Side-chain swaps in an antibody Fv modelled against a GFA family protein

The Fv covers a surface made mostly of strands, with adjoining loops and a little helix, on a GFA family protein from Alphaproteobacteria. Acidic, basic and hydrophobic side chains all lie within this patch.

Target sequence: MKGDLTGSCLCGAVRYTLRDGFRFRPYACHCTDCQTRTGSAFSEHMLFARQDLRIEGELDSGLYNQPSGAVSTIWGCARCKVRIFAESDQRDGFASLRCGTLDRSAEVVPAAHLWVSSKQAWLTLPDGVPALSEQPRT

Starting Fv: VH: QVQLQESGPGLVAPSQSLSITCTVSGFSLTISGINWVRQPPGKGLEWLGMIQSGGNTGYNSALKSRLSISKDNSKSQVFLKMNSLHTDDTARYYCARNYNIGIDYWGQGTTLTVSS VL: DIVLTQSPASLSASVGETVTITCRASGNLYNEVAWYQQKQGKSPQLLVYYADILEDGVPSRFSGSGSGTQYSLKINSLQPEDFGSYYCQHRKGLRITFGGGTKLEIK

All structures and outcomes here come from computation, with nothing measured in an assay. Binder residues are marked HC (heavy chain) or LC (light chain), and unmarked residues belong to the target. Numbering runs sequentially along each chain. Each candidate is made from the best design so far, the incumbent, and compared with it.

The first candidate carries HC Ile31Pro, HC Asn56Gln and LC Tyr49Trp. The original residues respectively rest against Arg79, hydrogen-bond to the Ser61 backbone, and both pack against and hydrogen-bond to Glu56. Relative to the incumbent, these swaps are predicted to be highly detrimental to binding. No reliable pose emerges. Proline may distort CDR-H1, or the larger side chains may misplace hydrogen bonds.

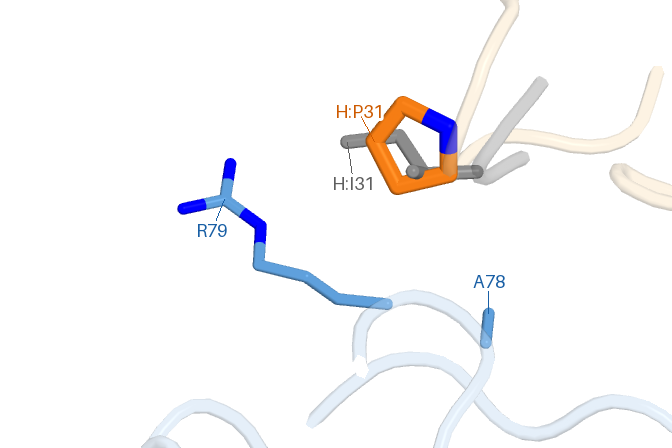
HC Ile31Pro is shown near Ala78 and Arg79, with the old side chain gray, the new one orange and target residues blue. Throughout, dashed lines are the polar contacts of just the one model drawn; only those that persist from model to model count as bonds in the text.

Next come HC Ser53Leu, LC Asp52Asn and LC Gly93Asn. The serine hydrogen-bonds to Asp60, the aspartate forms a salt bridge with Arg54, and the glycine grazes Trp75 and Glu87. Judged against the incumbent, the candidate's predicted hold is far looser. Its placement is uncertain, but removing a hydroxyl and a charge plausibly deprives Asp60 and Arg54 of good partners.

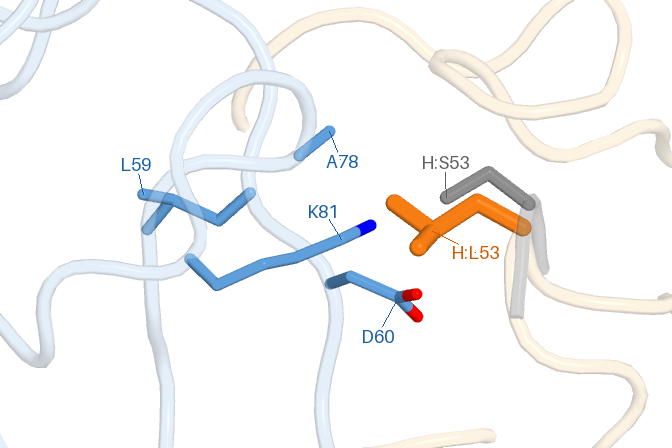
HC Ser53Leu is overlaid on the earlier pose near Leu59, Asp60, Ala78 and Lys81.

HC Asn98Gly, LC Tyr50Gly and LC Gly93Asp alter a hydrogen-bond partner of Glu58, a ring lying against Arg54 and Ile55, and the glycine near Glu87. In predicted binding, the incumbent has a large advantage. The candidate finds no convincing pose, perhaps because the new glycines remove contact surface and loosen their loops.

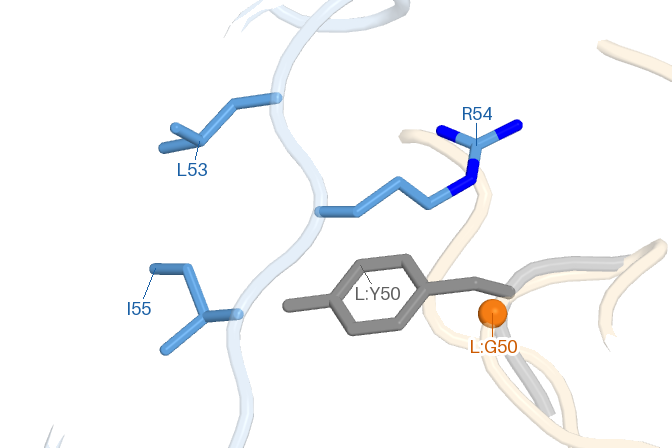
LC Tyr50Gly is shown with Leu53, Arg54 and Ile55.

HC Tyr99Asn, HC Asn100Tyr and HC Gly102Arg all fall in CDR-H3. The old tyrosine hydrogen-bonds to Glu56 and rests on Gly57. The old asparagine bonds to the Ile55 backbone and, through its own backbone, to Glu58, while the glycine has no steady contact. The set is expected to benefit binding, and the candidate becomes the incumbent. HC Tyr100 now nestles against Ile55, Leu59, Trp75 and Phe85, HC Arg102 forms a salt bridge with Glu56, and HC Asn99 only brushes Gly57. Covering a hydrophobic patch and pairing a charge probably outweigh the lost hydrogen bonds, though the contributions cannot be separated.

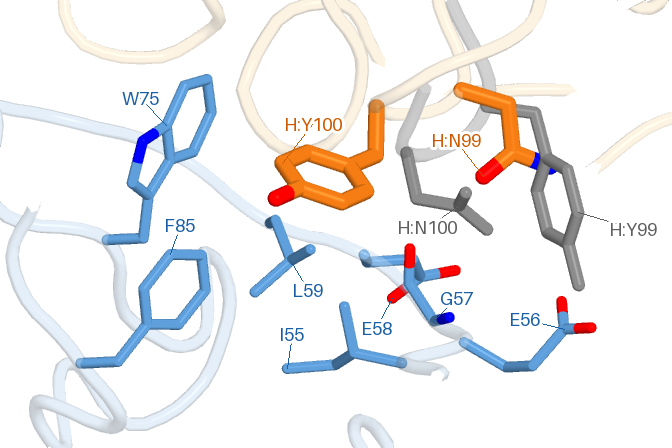
HC Asn100Tyr and HC Tyr99Asn are shown with Ile55 through Leu59, Trp75 and Phe85.

HC Thr30Met and HC Gln52Tyr replace a threonine that skims Ala78 and a glutamine that hydrogen-bonds to Ser61. The modelled hold is about as firm as that of the incumbent, which stays. The methionine remains peripheral, while the tyrosine packs against Ser61 and Trp75, and HC Gln52's bond is lost along with packing of LC Leu94 on Trp75. Gains and losses may roughly cancel.

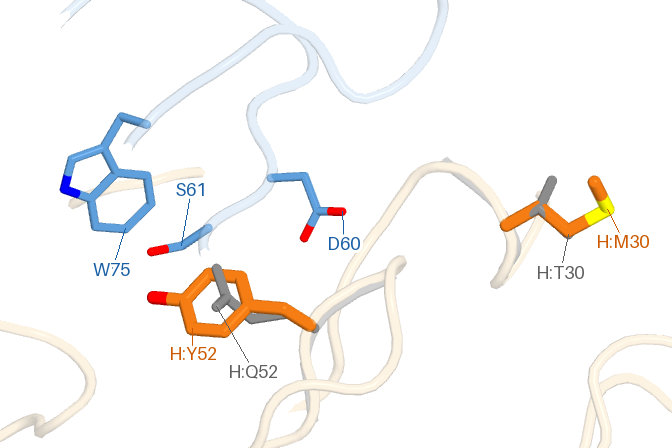
HC Gln52Tyr and HC Thr30Met are shown with Asp60, Ser61 and Trp75.

HC Ser53Asp, LC Tyr49Asp and LC Gly93Lys change the hydrogen-bond partners of Asp60 and Glu56, along with the glycine beside Trp75 and Glu87. The binding prediction strongly favors the incumbent. There is no dependable pose to inspect, but each new aspartate would face a target carboxylate, making repulsion a reasonable explanation.

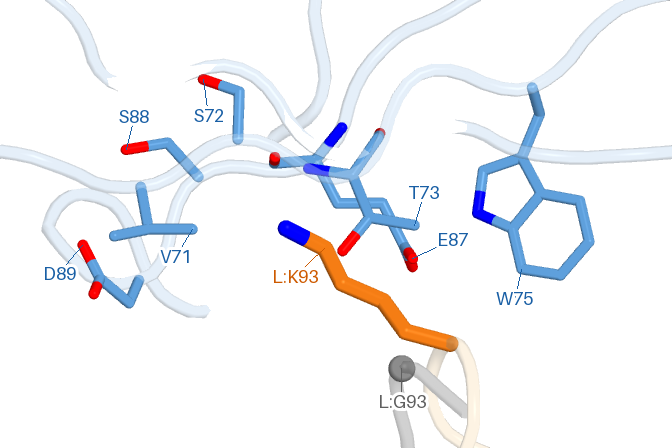
LC Gly93Lys is overlaid on the earlier pose near Thr73, Trp75, Glu87 and Asp89.

Another candidate combines HC Ile31Thr, HC Ile34Val and LC Asn31Asp. In the incumbent, HC Ile31 lies against Glu58 and Arg79, HC Ile34 has no steady target contact, and LC Asn31 lightly touches Arg19 and Gln51. The swaps are predicted to help binding and are carried forward. LC Asp31 forms salt bridges with Arg19 and Arg54, HC Thr31 keeps the Arg79 contact, and HC Val34 stays off the target. Charge pairing is a likely contributor, although it is not tested alone.

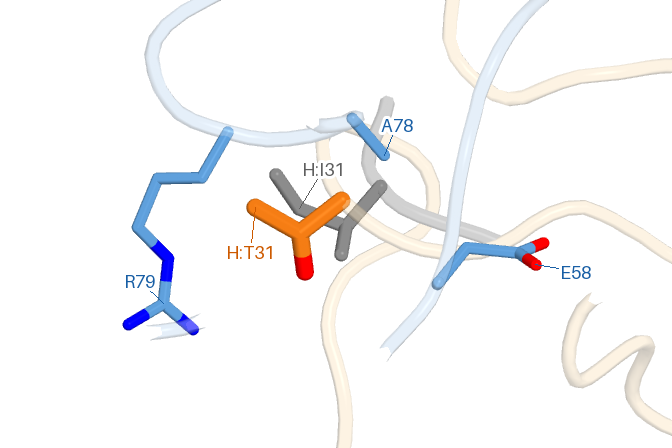
HC Ile31Thr is shown with Glu58, Ala78 and Arg79.

HC Gly33Asp and HC Asn98Leu both replace hydrogen-bond partners of Glu58, the glycine using its backbone and the asparagine, in this incumbent, its side chain. The computed hold is much looser than the incumbent's. HC Asp33 sits near the like-charged Asp60, and HC Leu98 makes no lasting contact. This acidic stretch seems ill suited to gaining a negative neighbour while losing a donor.

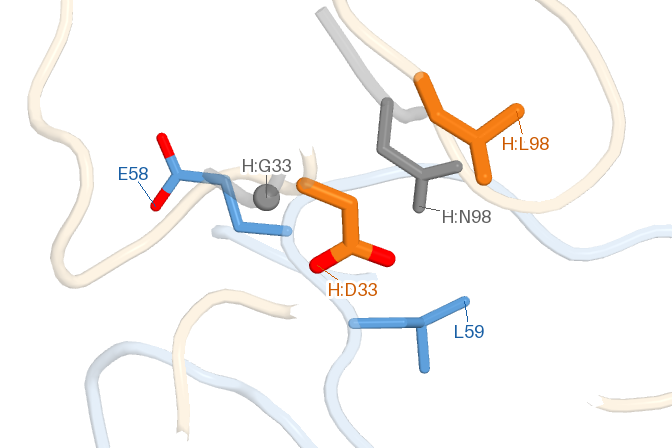
HC Gly33Asp and HC Asn98Leu are shown with Glu58 and Leu59.

LC Glu32Gln and LC Ile53Val change a glutamate salt-bridged to Arg50 and an isoleucine that grazes Arg54. The advantage in predicted binding goes to the candidate, now the incumbent. LC Gln32 only brushes Arg50, Gln51 and Leu53, and LC Val53 stays marginal. LC Asp31 gains packing on Gln51 but loses its bridge to Arg54, while LC Arg91 is no longer close to Arg50. Relief of that repulsion may help, but the contacts do not clearly explain the gain.

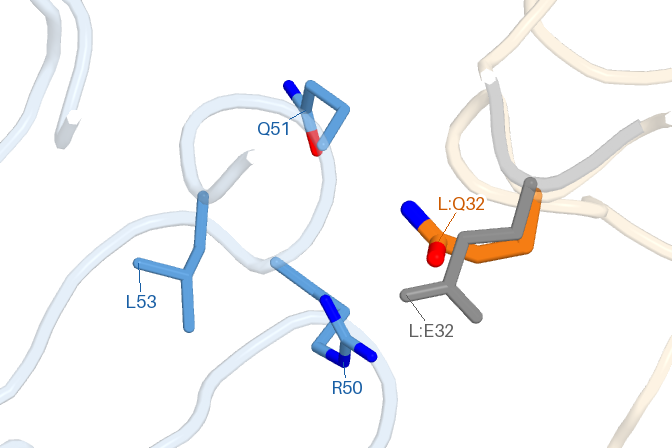
LC Glu32Gln is shown with Arg50, Gln51 and Leu53.

HC Gly54Ala, HC Asn56Tyr and LC Tyr50Trp follow. The glycine's backbone bonds to Asp60, the asparagine bonds to the Ser61 backbone, and the tyrosine packs against and hydrogen-bonds with Arg54 and Ile55. The combination is expected to harm binding severely. HC Tyr56 reaches Gly62 and Leu63 and LC Trp50 retains the packing, but the hydrogen bonds at all the swapped positions disappear. Added bulk apparently fails to replace them.

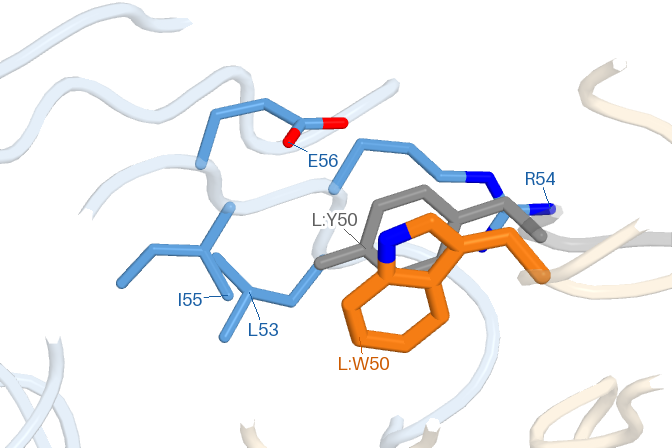
LC Tyr50Trp is shown with Leu53, Arg54, Ile55 and Glu56.

HC Ser53Leu and HC Gly54Leu alter adjacent CDR-H2 residues that hydrogen-bond to Asp60. Against the incumbent, the predicted grip is far weaker. No trustworthy pose results. Leucines probably crowd this turn, and they offer no hydroxyl to the carboxylate.

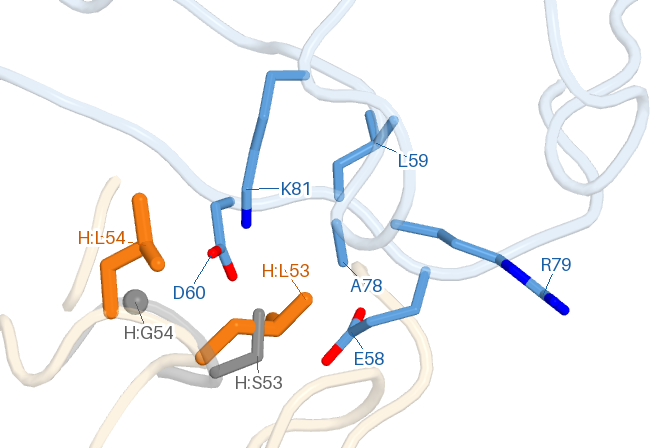
HC Ser53Leu and HC Gly54Leu are overlaid on the earlier pose near Asp60, Ala78, Arg79 and Lys81.

HC Asn98Arg, LC Tyr30Ile and LC Val53Thr come next. The asparagine bonds to Glu58 and the valine skims Arg54, while the tyrosine lies across Arg50, Gln51, Asp92 and Gly93 and hydrogen-bonds to Asp92. Computed binding favors the incumbent by a wide margin. LC Thr53 gains a hydrogen bond to Arg54, but LC Ile30 scarcely reaches the target, HC Arg98 finds no steady partner, and the backbones of HC Gly33 and HC Tyr100 release Glu58. A complementary charge seems of little use if the side chain does not fit.

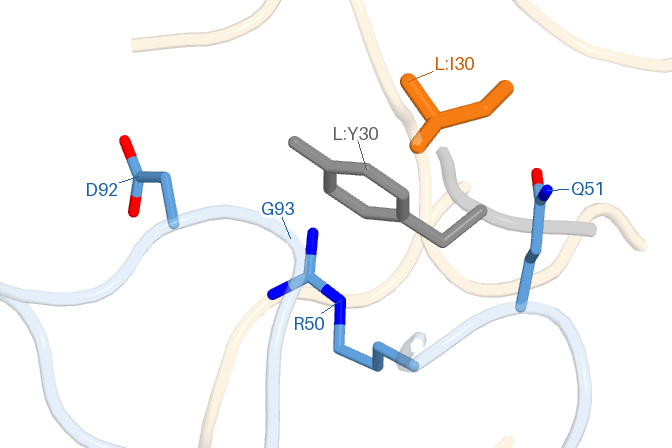
LC Tyr30Ile is shown with Arg50, Gln51, Asp92 and Gly93.

HC Ser53Leu, HC Asn99Thr and LC Tyr50Lys replace the serine bonded to Asp60, an asparagine brushing Gly57 and Glu58, and the ring on Arg54 and Ile55. They are predicted to be very damaging to binding. The Fv cannot be placed with confidence. Loss of the serine hydroxyl and a lysine beside Arg54 are both plausible causes.

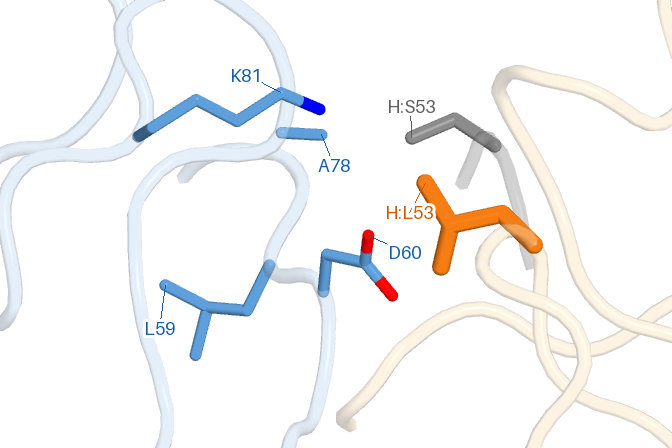
HC Ser53Leu is shown with Leu59, Asp60, Ala78 and Lys81.

HC Gly54Ala, HC Arg102Gly and LC Tyr30Trp change the glycine bonded to Asp60, the arginine paired with Glu56, and the tyrosine spanning Arg50 and Asp92. The modelled hold is far looser than the incumbent's, and the pose is unresolved. Glycine cannot keep the salt bridge, and the other swaps may overfill close-fitting sites.

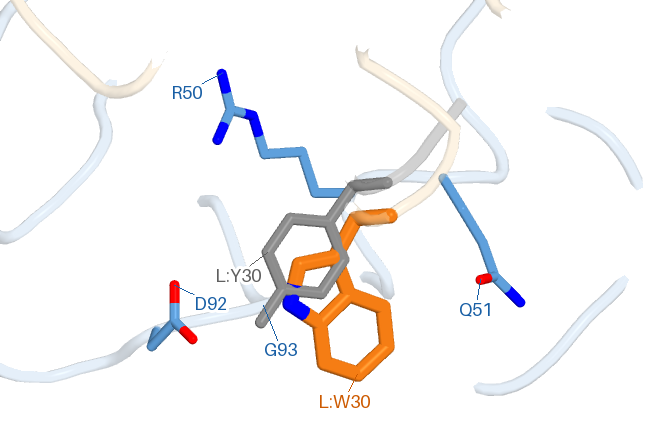
LC Tyr30Trp is shown with Arg50, Gln51, Asp92 and Gly93.

HC Gln52His, HC Tyr100Gln and LC Arg91Phe replace the glutamine against Asp60 and Ser61, the tyrosine on the hydrophobic patch, and an arginine resting on Trp75. The incumbent has a large advantage in predicted binding. No credible pose is found, possibly in part because a glutamine covers the patch poorly.

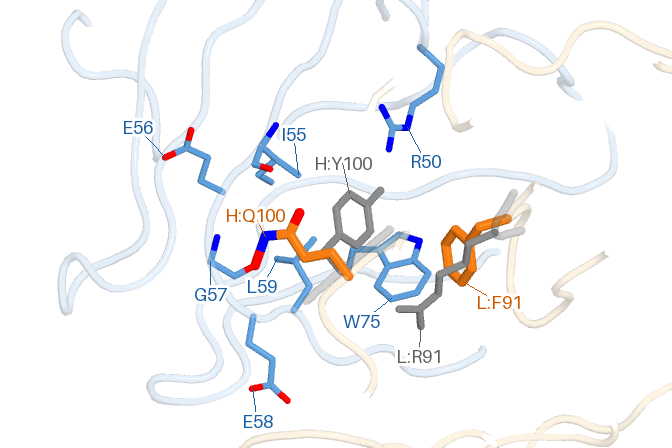
HC Tyr100Gln and LC Arg91Phe are shown with Arg50, Ile55 through Leu59, and Trp75.

The best design is the incumbent established by the ninth candidate, and its predicted binding is far better than that of the start. It carries HC Ile31Thr, HC Ile34Val, HC Tyr99Asn, HC Asn100Tyr, HC Gly102Arg, LC Asn31Asp, LC Glu32Gln and LC Ile53Val.

Final Fv: VH: QVQLQESGPGLVAPSQSLSITCTVSGFSLTTSGVNWVRQPPGKGLEWLGMIQSGGNTGYNSALKSRLSISKDNSKSQVFLKMNSLHTDDTARYYCARNNYIRIDYWGQGTTLTVSS VL: DIVLTQSPASLSASVGETVTITCRASGNLYDQVAWYQQKQGKSPQLLVYYADVLEDGVPSRFSGSGSGTQYSLKINSLQPEDFGSYYCQHRKGLRITFGGGTKLEIK

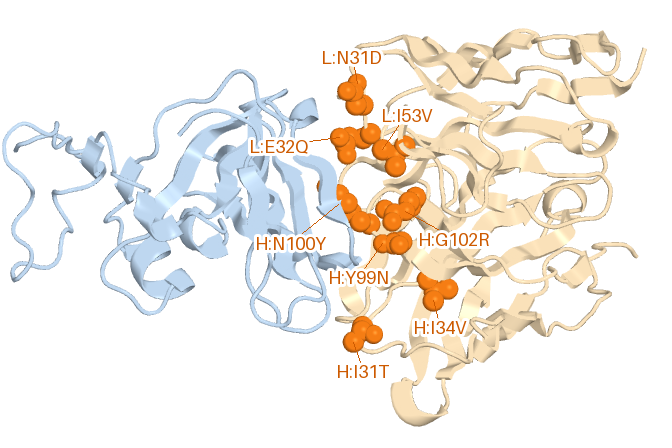
The final complex is shown with the target pale blue, the binder pale orange and side chains that differ from the start as orange spheres.

Because the swaps come in groups, preferences at single positions are inferences. The predictions favor an aromatic ring at HC 100, over Ile55, Leu59, Trp75 and Phe85, together with well-fitted partners for the target's acidic stretch. HC Arg102 and LC Tyr49 serve Glu56, HC Asn98 and the HC Gly33 backbone serve Glu58, and the small HC Ser53 and HC Gly54 serve Asp60, with the amides of HC Gln52 and HC Asn56 at Ser61. On the basic side, they favor tyrosines at LC 30 and LC 50, aspartates at LC 31 and LC 52 facing Arg19 and Arg54, and they accept a neutral glutamine at LC 32.

The predictions disfavor candidates that put carboxylates beside the acidic stretch, enlarge HC 53 or HC 54, replace HC Asn98, or exchange the LC interface tyrosines, even for tryptophan.